Side-chain replacements in a minibinder against an IS150 InsJ-like helix-turn-helix protein

The target was the bacterial insertion element IS150 protein InsJ-like helix-turn-helix domain-containing protein: MDTKSQRDITRKLKVLNYAVEHRNVAKTCRHFSIARETFYRWKRAYLAKGELGLIDSRPCPENPALRVSKEFEEKIIHLRTTYHFGPLKISWYLKKFLDINVSRTGCYGVLKCTSSDLI

The starting design was a 93-residue minibinder: SYTVIFDFIGYDEDGKEEEKRLILPVPSEEEAKALATVLAADDDEYDEEAEDAMKEIEQNENLADLMDRFMEFLPANFPEGTDVDIEVYVVEN

Computed backbone of the complex, before any changes:
């Protein structure tokens, strides 16, 4: 069993089950810091494919030449968790306000490798 | 001319909502759509439309300045760690 896939399933099931238990999607989305559109995308995927619909199947680069330095990786993750920025906004923010030049590809790679852990 | 309107809906730990609005004047519909597309794209999924729009913004100094204003607005108006939803509207003047 792929550990990341199981974490995705477990995490997203917590969200869906919370909504059932409290009968309140808006409260659920606020509690877990997700958009309503994201919640319904997960719900539809679960209804269609069960737990397999909750797995994030996007590739994660493993090539060391594509890795961002550990220091910059931590800053990328901080911006994602603090402001919920995607890779485009993160790359722009780092360049403009911190004078850090990390490509959009580098930001994308960091977020893809860590996205299942950010809820 | 066009106007891009961003409605920021912030939630505190009790779920109380706070709304703030950023209004950016933009000369053309194409420019307004590019700005709205990039700034509403918060998913970590690859988005070809958002990537294309970002390239357009990087080539346009006026749009780059508006991008900077947006990127400054959020931390200036909401505490660090605030859950914020963003709604985007493009309005023809």
């Amino acid at each position: 069993m792929d550990t990341k896939s199981q974490r995705d399933i477990t995490r997203k099931l917590k969200v869906l089950n919370y909504a059932v238990e409290h009968r309140n999607v808006a409260k659920t989305c606020r509690h877990f810091s997700i958009a309503r559109e994201t919640f319904y995308r997960w719900k539809r995927a679960y209804l269609a494919k069960g737990e397999l619909g909750l797995i994030d199947s996007r590739p994660c680069p493993e090539n060391p030449a594509l890795r961002v330095s550990k220091e910059f990786e931590e800053k990328i993750i901080h911006l994602r968790t603090t402001y919920h920025f995607g890779p485009l906004k993160i790359s722009w923010y780092l360049k403009k306000f911190l004078d850090i030049n990390v490509s959009r590809t580098g930001c994308y790679g960091v977020l893809k490798c860590t996205s299942s852990d950010l809820i | 001319s066009y106007t891009v309107i961003f409605d920021f809906i912030g939630y505190d730990e009790d779920g109380k909502e706070e709304e703030k609005r950023l209004i950016l004047p933009v000369p053309s519909e194409e420019e307004a759509k590019a700005l709205a597309t990039v700034l509403a794209a918060d998913d970590d999924e690859y988005d070809e439309e958002a990537e294309d729009a970002m390239k357009e913004i990087e080539q346009n100094e006026n749009l780059a300045d508006l991008m900077d204003r947006f990127m400054e607005f959020l931390p200036a108006n909401f505490p660090e760690g605030t859950d914020v939803d963003i709604e985007v509207y493009v309005v023809e003047n």

The starting design sat against a mostly helical stretch of the target, where Y83, F85, L88, W92, Y93 and F97 formed a greasy surface among the basic R80, K89, K96 and R104. The binder met it with three helices and adjoining loops. All structures and outcomes here were computed from predicted interfaces, and none was measured. Each trial was compared with the parent sequence, meaning the best design up to that point.

Trial 1 made the binder replacements D43L+E45Q+L74K. Loop residues D43 and E45 had only grazed the target, and L74, in helix 3, lay against the target's Y83 and F85. In this variant, predicted binding was about as strong as in the starting design, which remained the parent. L43 and Q45 engaged little or nothing, while K74 still touched the target's Y83 and hydrogen-bonded to its backbone. That bond may have offset the lost F85 contact.

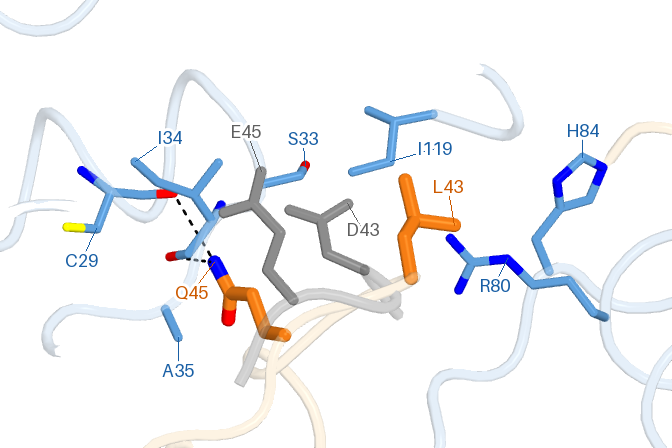
D43L and E45Q with target residues including R80, H84 and I119; in the close-ups, old side chains are gray, new ones orange and target residues blue. Each close-up shows one of several predicted models, with close polar atoms joined by dashes; the description keeps to bonds found in a majority of the models.

Trial 2 tested E17L+E80I+T82K. The binder's E17, in strand 2, had no stable contact, its E80 hydrogen-bonded to the target's H78, and its T82 brushed the target's own T82. There was reason to expect roughly unchanged binding, and the parent stayed. The pose shifted and the H78 bond disappeared, but none of the new side chains found a firm partner, suggesting that these positions contributed little at that stage.

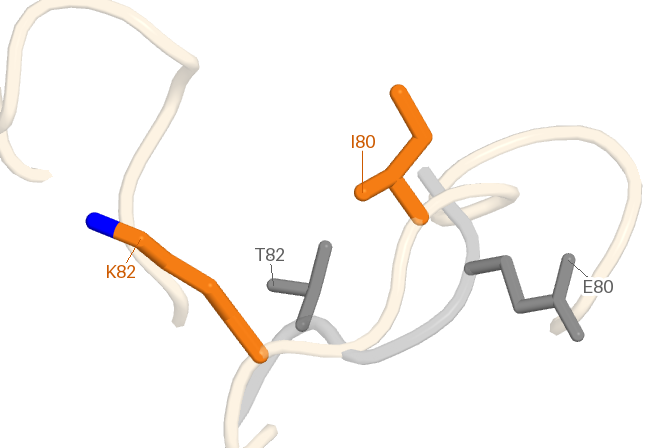
E80I and T82K, with no target residue near enough to draw.

Trial 3 combined E45P+E58R+M71F. The binder's E45 skimmed the target's Y108, E58 in helix 2 formed a salt bridge with the target's R104, and M71 in helix 3 nestled among the target's F85, K89, Y93 and F97. The predictions had this variant binding more tightly, and it became the parent. P45 rested on Y108 and made a backbone hydrogen bond to R104, R58 lay against the target's W92, and F71 added W92 to the methionine's partners. A phenyl ring plausibly suited that aromatic pocket, though no replacement could be credited alone.

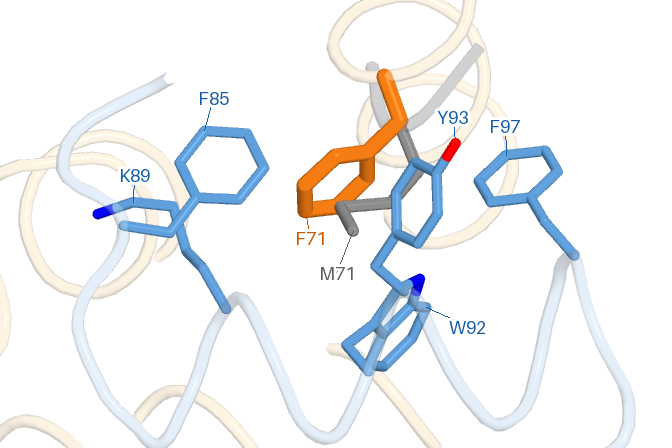
M71F with the target's F85, K89, W92, Y93 and F97.

Trial 4 introduced A41S+D68N+V84K. The binder's A41 touched the target's E37, and D68 paired with the target's K96. V84, in a loop, leaned on the target's Y83 and shared a backbone hydrogen bond with the target's T82. The variant was predicted to gain a great deal of affinity, and all three replacements were carried forward. In a shifted pose, S41 made a backbone hydrogen bond to the target's K89, N68 hydrogen-bonded to W92 and touched F97, and K84 lay against the target's H84. The binder's F78 and T82 also formed backbone bonds to the target's Y83 and T82, so part of the gain may have come from reseating that whole loop.

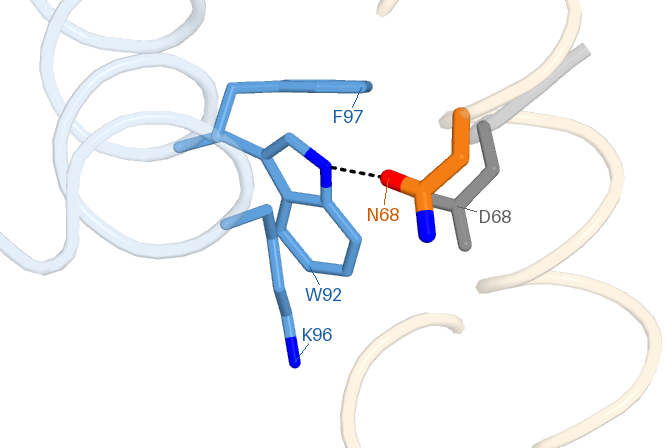
D68N with the target's W92, K96 and F97.

Trial 5 was D43E alone. In the parent sequence, the binder's D43 now formed a salt bridge with the target's R80 and touched I119. The modelled interaction gained strength, and this variant became the parent. With another shift in pose, E43 ran along the target's G86, P87 and L88, hydrogen-bonded to the backbone of L88 and K89, and formed a salt bridge with K89. The first turn of a helix exposes backbone NH groups that welcome a carboxylate, and the extra methylene probably brought this one within reach.

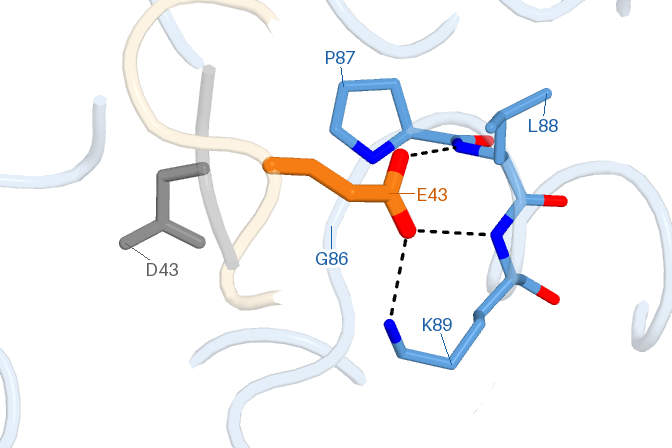
D43E with the target's G86, P87, L88 and K89.

Trial 6, K84V, restored valine where the binder's lysine lay against the target's H84. Computed binding was far weaker than in the parent, which was kept. V84 scarcely reached H84, the pose moved, and the binder's distant S41 and E43 lost contacts too. The lysine apparently helped set the position of the whole binder.

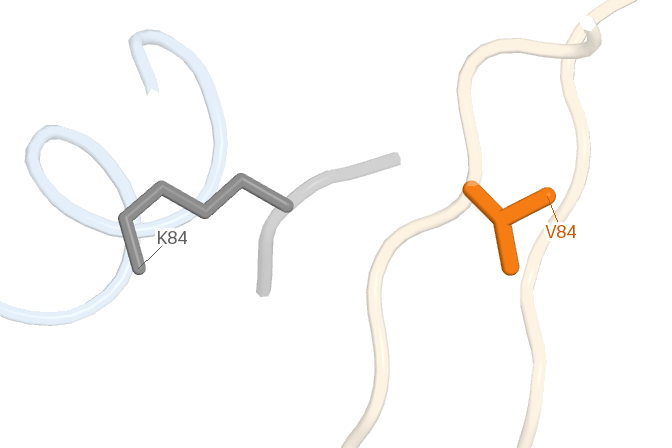
K84V, with no target residue near enough to draw.

Trial 7 tested E43L+D44Y+F71Y. The binder's E43 held the target's G86 to K89 segment, D44 had taken over the contacts with R80 and I119, and F71 filled the aromatic pocket. There was reason to expect much weaker binding, and the set was dropped. No reliable pose emerged, so new contacts could not be read. Leucine cannot make the glutamate's polar bonds, which seemed a likely cost, but either tyrosine could also have contributed.

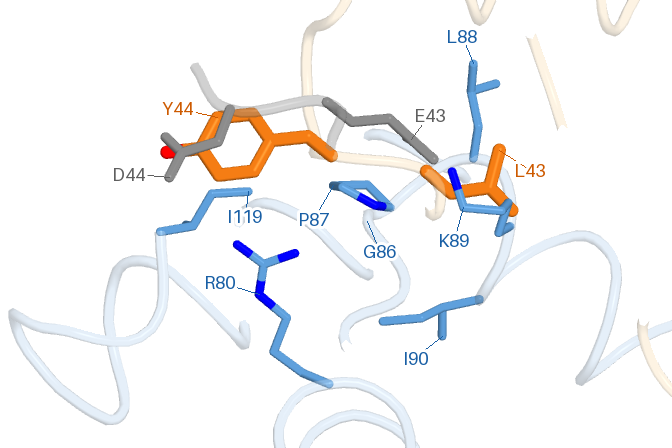
E43L and D44Y, overlaid on the parent's pose, with the target's R80, G86 to I90 and I119.

Trial 8 was D42E, at a binder loop residue that only brushed the target's R80 and G86. The model left this variant binding less tightly, and the parent stood. E42 gained no real contact, while the binder's F78 and T82 lost backbone bonds to the target's Y83 and H84. The local contacts did not explain that distant loss.

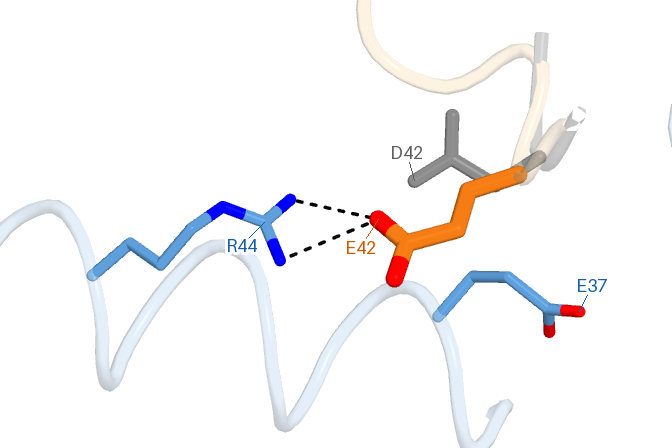
D42E with the target's E37 and R44.

Trial 9 was E80P, in the binder loop after helix 3, where the glutamate just grazed the target's T82. The variant was predicted to lose much of its affinity and was set aside. P80 touched no more than the glutamate had, but the binder's F78 lost its backbone bond to the target's Y83, and E43 lost its polar bonds to K89. Proline restricts the backbone and lacks an amide hydrogen, so it may have distorted a loop that bound largely through its main chain.

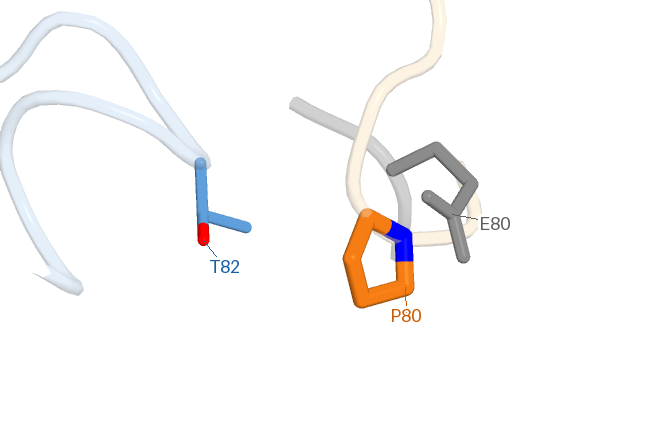
E80P with the target's T82.

Trial 10 combined A50P+G81H+K84I. The binder's A50, in helix 2, skimmed the target's L88, G81 skimmed the target's T82 and Y83, and K84 rested on H84. The computed interaction lost considerable strength, leaving the parent in place. P50 and H81 added nothing, and in a shifted pose I84 took up the contacts that valine had made before trial 4. The binder's E51 also let go of the target's L88 and R104. Losing the lysine, putting proline in a helix and giving up a flexible glycine could each have hurt.

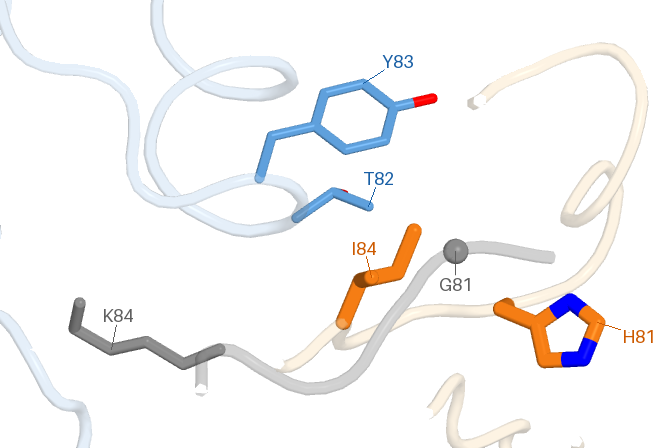
K84I and G81H with the target's T82 and Y83.

Trial 11 made A50F+E72K+K84M. The binder's A50 was again marginal to the target's L88, E72 in helix 3 touched the target's F97, and K84 met H84. Predicted binding was far weaker, and the variant was discarded. It had no dependable pose to inspect. Methionine keeps much of lysine's length without its charge, but the accompanying replacements prevented any conclusion about it.

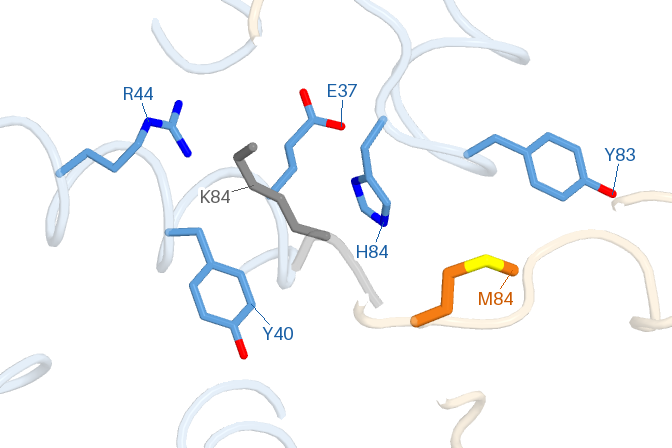
K84M, overlaid on the parent's pose, with target residues including E37, Y83 and H84.

Trial 12, K84D, reversed the charge of the binder residue lying against the target's H84. There was reason to expect much weaker binding, so the lysine stayed. D84 still touched H84, yet the pose shifted and the binder's V38 and S41 lost their backbone bonds to the target's K89. Touching the histidine was evidently not enough, and length, positive charge or both seemed to matter.

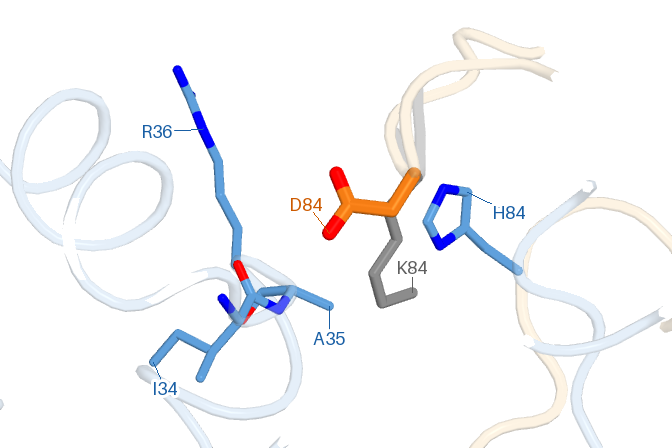
K84D with the target's I34, A35, R36 and H84.

Trial 13 combined D42E+D44M+P75M. The binder's D42 hardly met the target, D44 paired with the target's R80 and touched I119, and P75 in helix 3 grazed the target's Y83. The predictions left this variant binding more tightly, and it became the parent. E42 remained marginal, but M44 settled among the target's R80, P87, Y108 and I119, and M75 reached Y83, F85 and Y93. Since D42E alone had fared worse, one or both methionines probably supplied the gain, their flexible nonpolar chains covering surface that aspartate and proline had left open.

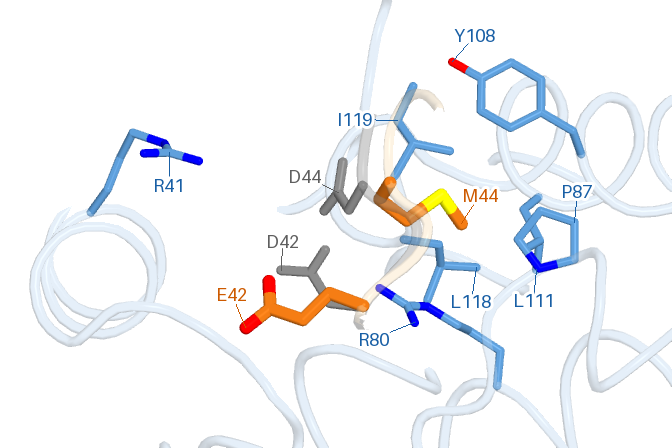
D44M and D42E with target residues including R80, P87, Y108 and I119.

Trial 14 was K84L. In this parent, the binder's K84 touched the target's S33 and H84 and shared a backbone hydrogen bond with R30. The variant was predicted to lose affinity heavily and was not kept. L84 lay against the target's Y83 instead, and the binder's M75 lost its own contact with that ring. Like valine and isoleucine before it, leucine appeared to favor Y83 over the surface that lysine reached.

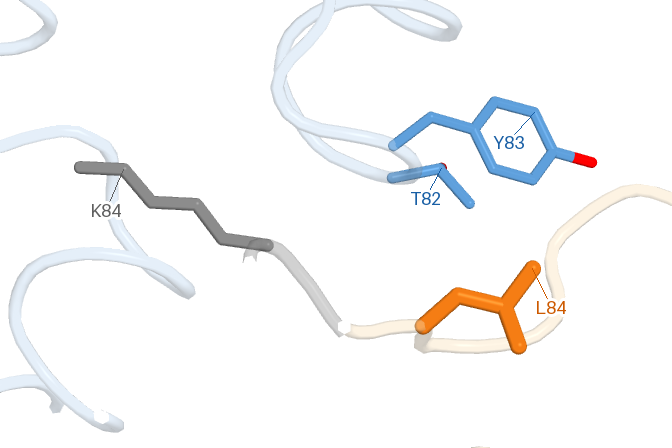
K84L with the target's T82 and Y83.

Trial 15 was M75Y, where the binder's methionine lay across the target's Y83, F85 and Y93. The modelled interaction kept about the same strength, and the parent was retained. Y75 held on to Y83 and Y93 and exchanged F85 for the target's L79. This patch seemed to accept either large, mostly nonpolar side chain.

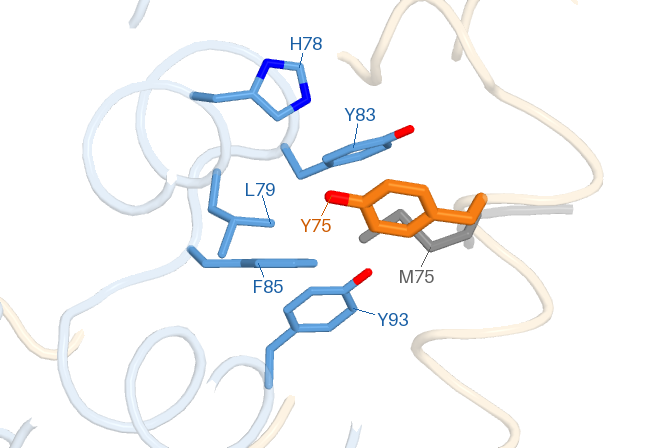
M75Y with the target's H78, L79, Y83, F85 and Y93.

Trial 16 tested E43S+A50E+E72Y. The binder's E43 gripped the target's G86 to K89 segment, A50 skimmed L88, and E72 touched F97. Computed binding was weaker than in the parent, which stayed. S43 made only glancing contacts, E50 formed a salt bridge with the target's R104, and Y72 kept F97. The new salt bridge probably could not repay the loss of the glutamate's bonds, although the replacements were not separated.

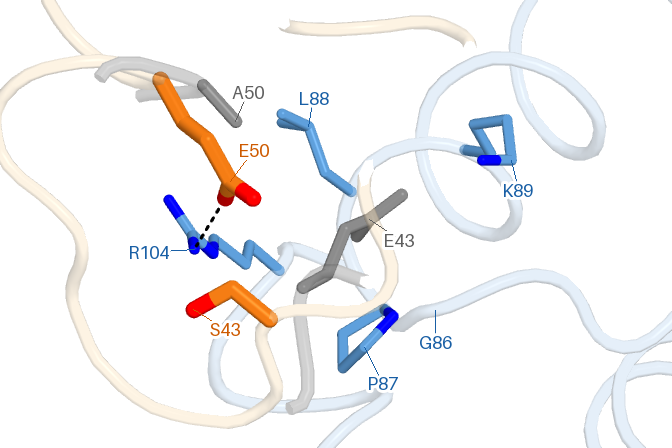
E43S and A50E with the target's G86 to K89 and R104.

Trial 17 made Y11S+E51Q+M75R. The binder's Y11, in strand 1, lay against the target's K27 and H31, E51 touched L88 and paired with R104, and M75 covered Y83, F85 and Y93. There was reason to expect weaker binding, and the set was dropped. S11 made no lasting contact, and Q51 kept only a hydrogen bond to R104. R75 hydrogen-bonded to Y93 and touched F97 but left Y83 and F85. Each replacement gave up some packing, so all may have shared in the loss.

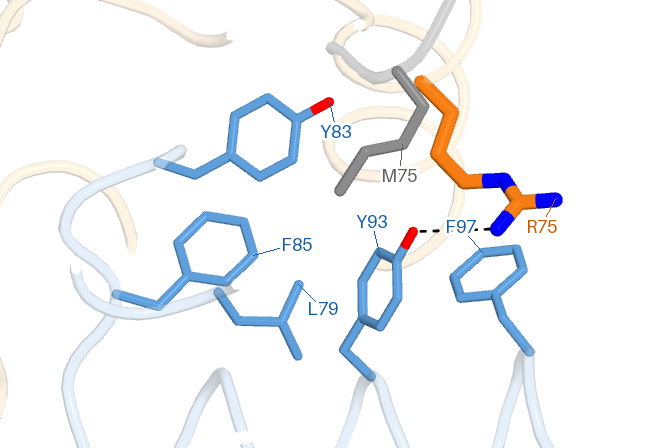
M75R with the target's L79, Y83, F85, Y93 and F97.

The best design overall came from trial 13, carried A41S+D42E+D43E+D44M+E45P+E58R+D68N+M71F+P75M+V84K, and was predicted to bind far better than the start, with a confidently modelled interface: SYTVIFDFIGYDEDGKEEEKRLILPVPSEEEAKALATVLASEEMPYDEEAEDAMKEIRQNENLADLMNRFFEFLMANFPEGTDKDIEVYVVEN

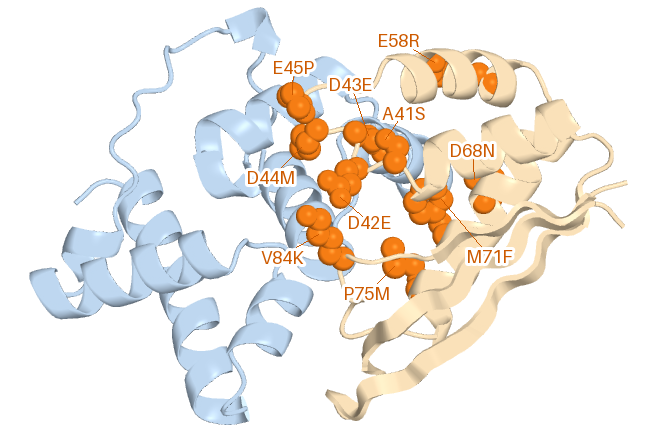
The final complex, with the target pale blue, the binder pale orange and side chains that differ from the start as orange spheres.

The predictions favored a binder that covered this target's aromatic surface with nonpolar side chains. The binder's M54, I57, A64 and M67 surrounded the target's W92, F71 filled the pocket beside it, and methionine or tyrosine at binder position 75 covered the target's Y83 and Y93. The binder's M44 occupied a second patch by the target's P87, Y108 and I119, while its E51 paired with R104 and its Y11 met K27 and H31, though none of these was tested alone.

The clearest preferences were for glutamate at binder position 43, long enough to reach the target's K89 and the backbone around L88, and lysine at binder position 84, beside the target's R30, S33 and H84. Once these were in place, every variant that removed either was predicted to bind less well. The predictions therefore argued against short or nonpolar residues at 43, nonpolar or acidic residues at 84, and proline at 80, in the binder loop whose backbone bonded to the target's T82, Y83 and H84.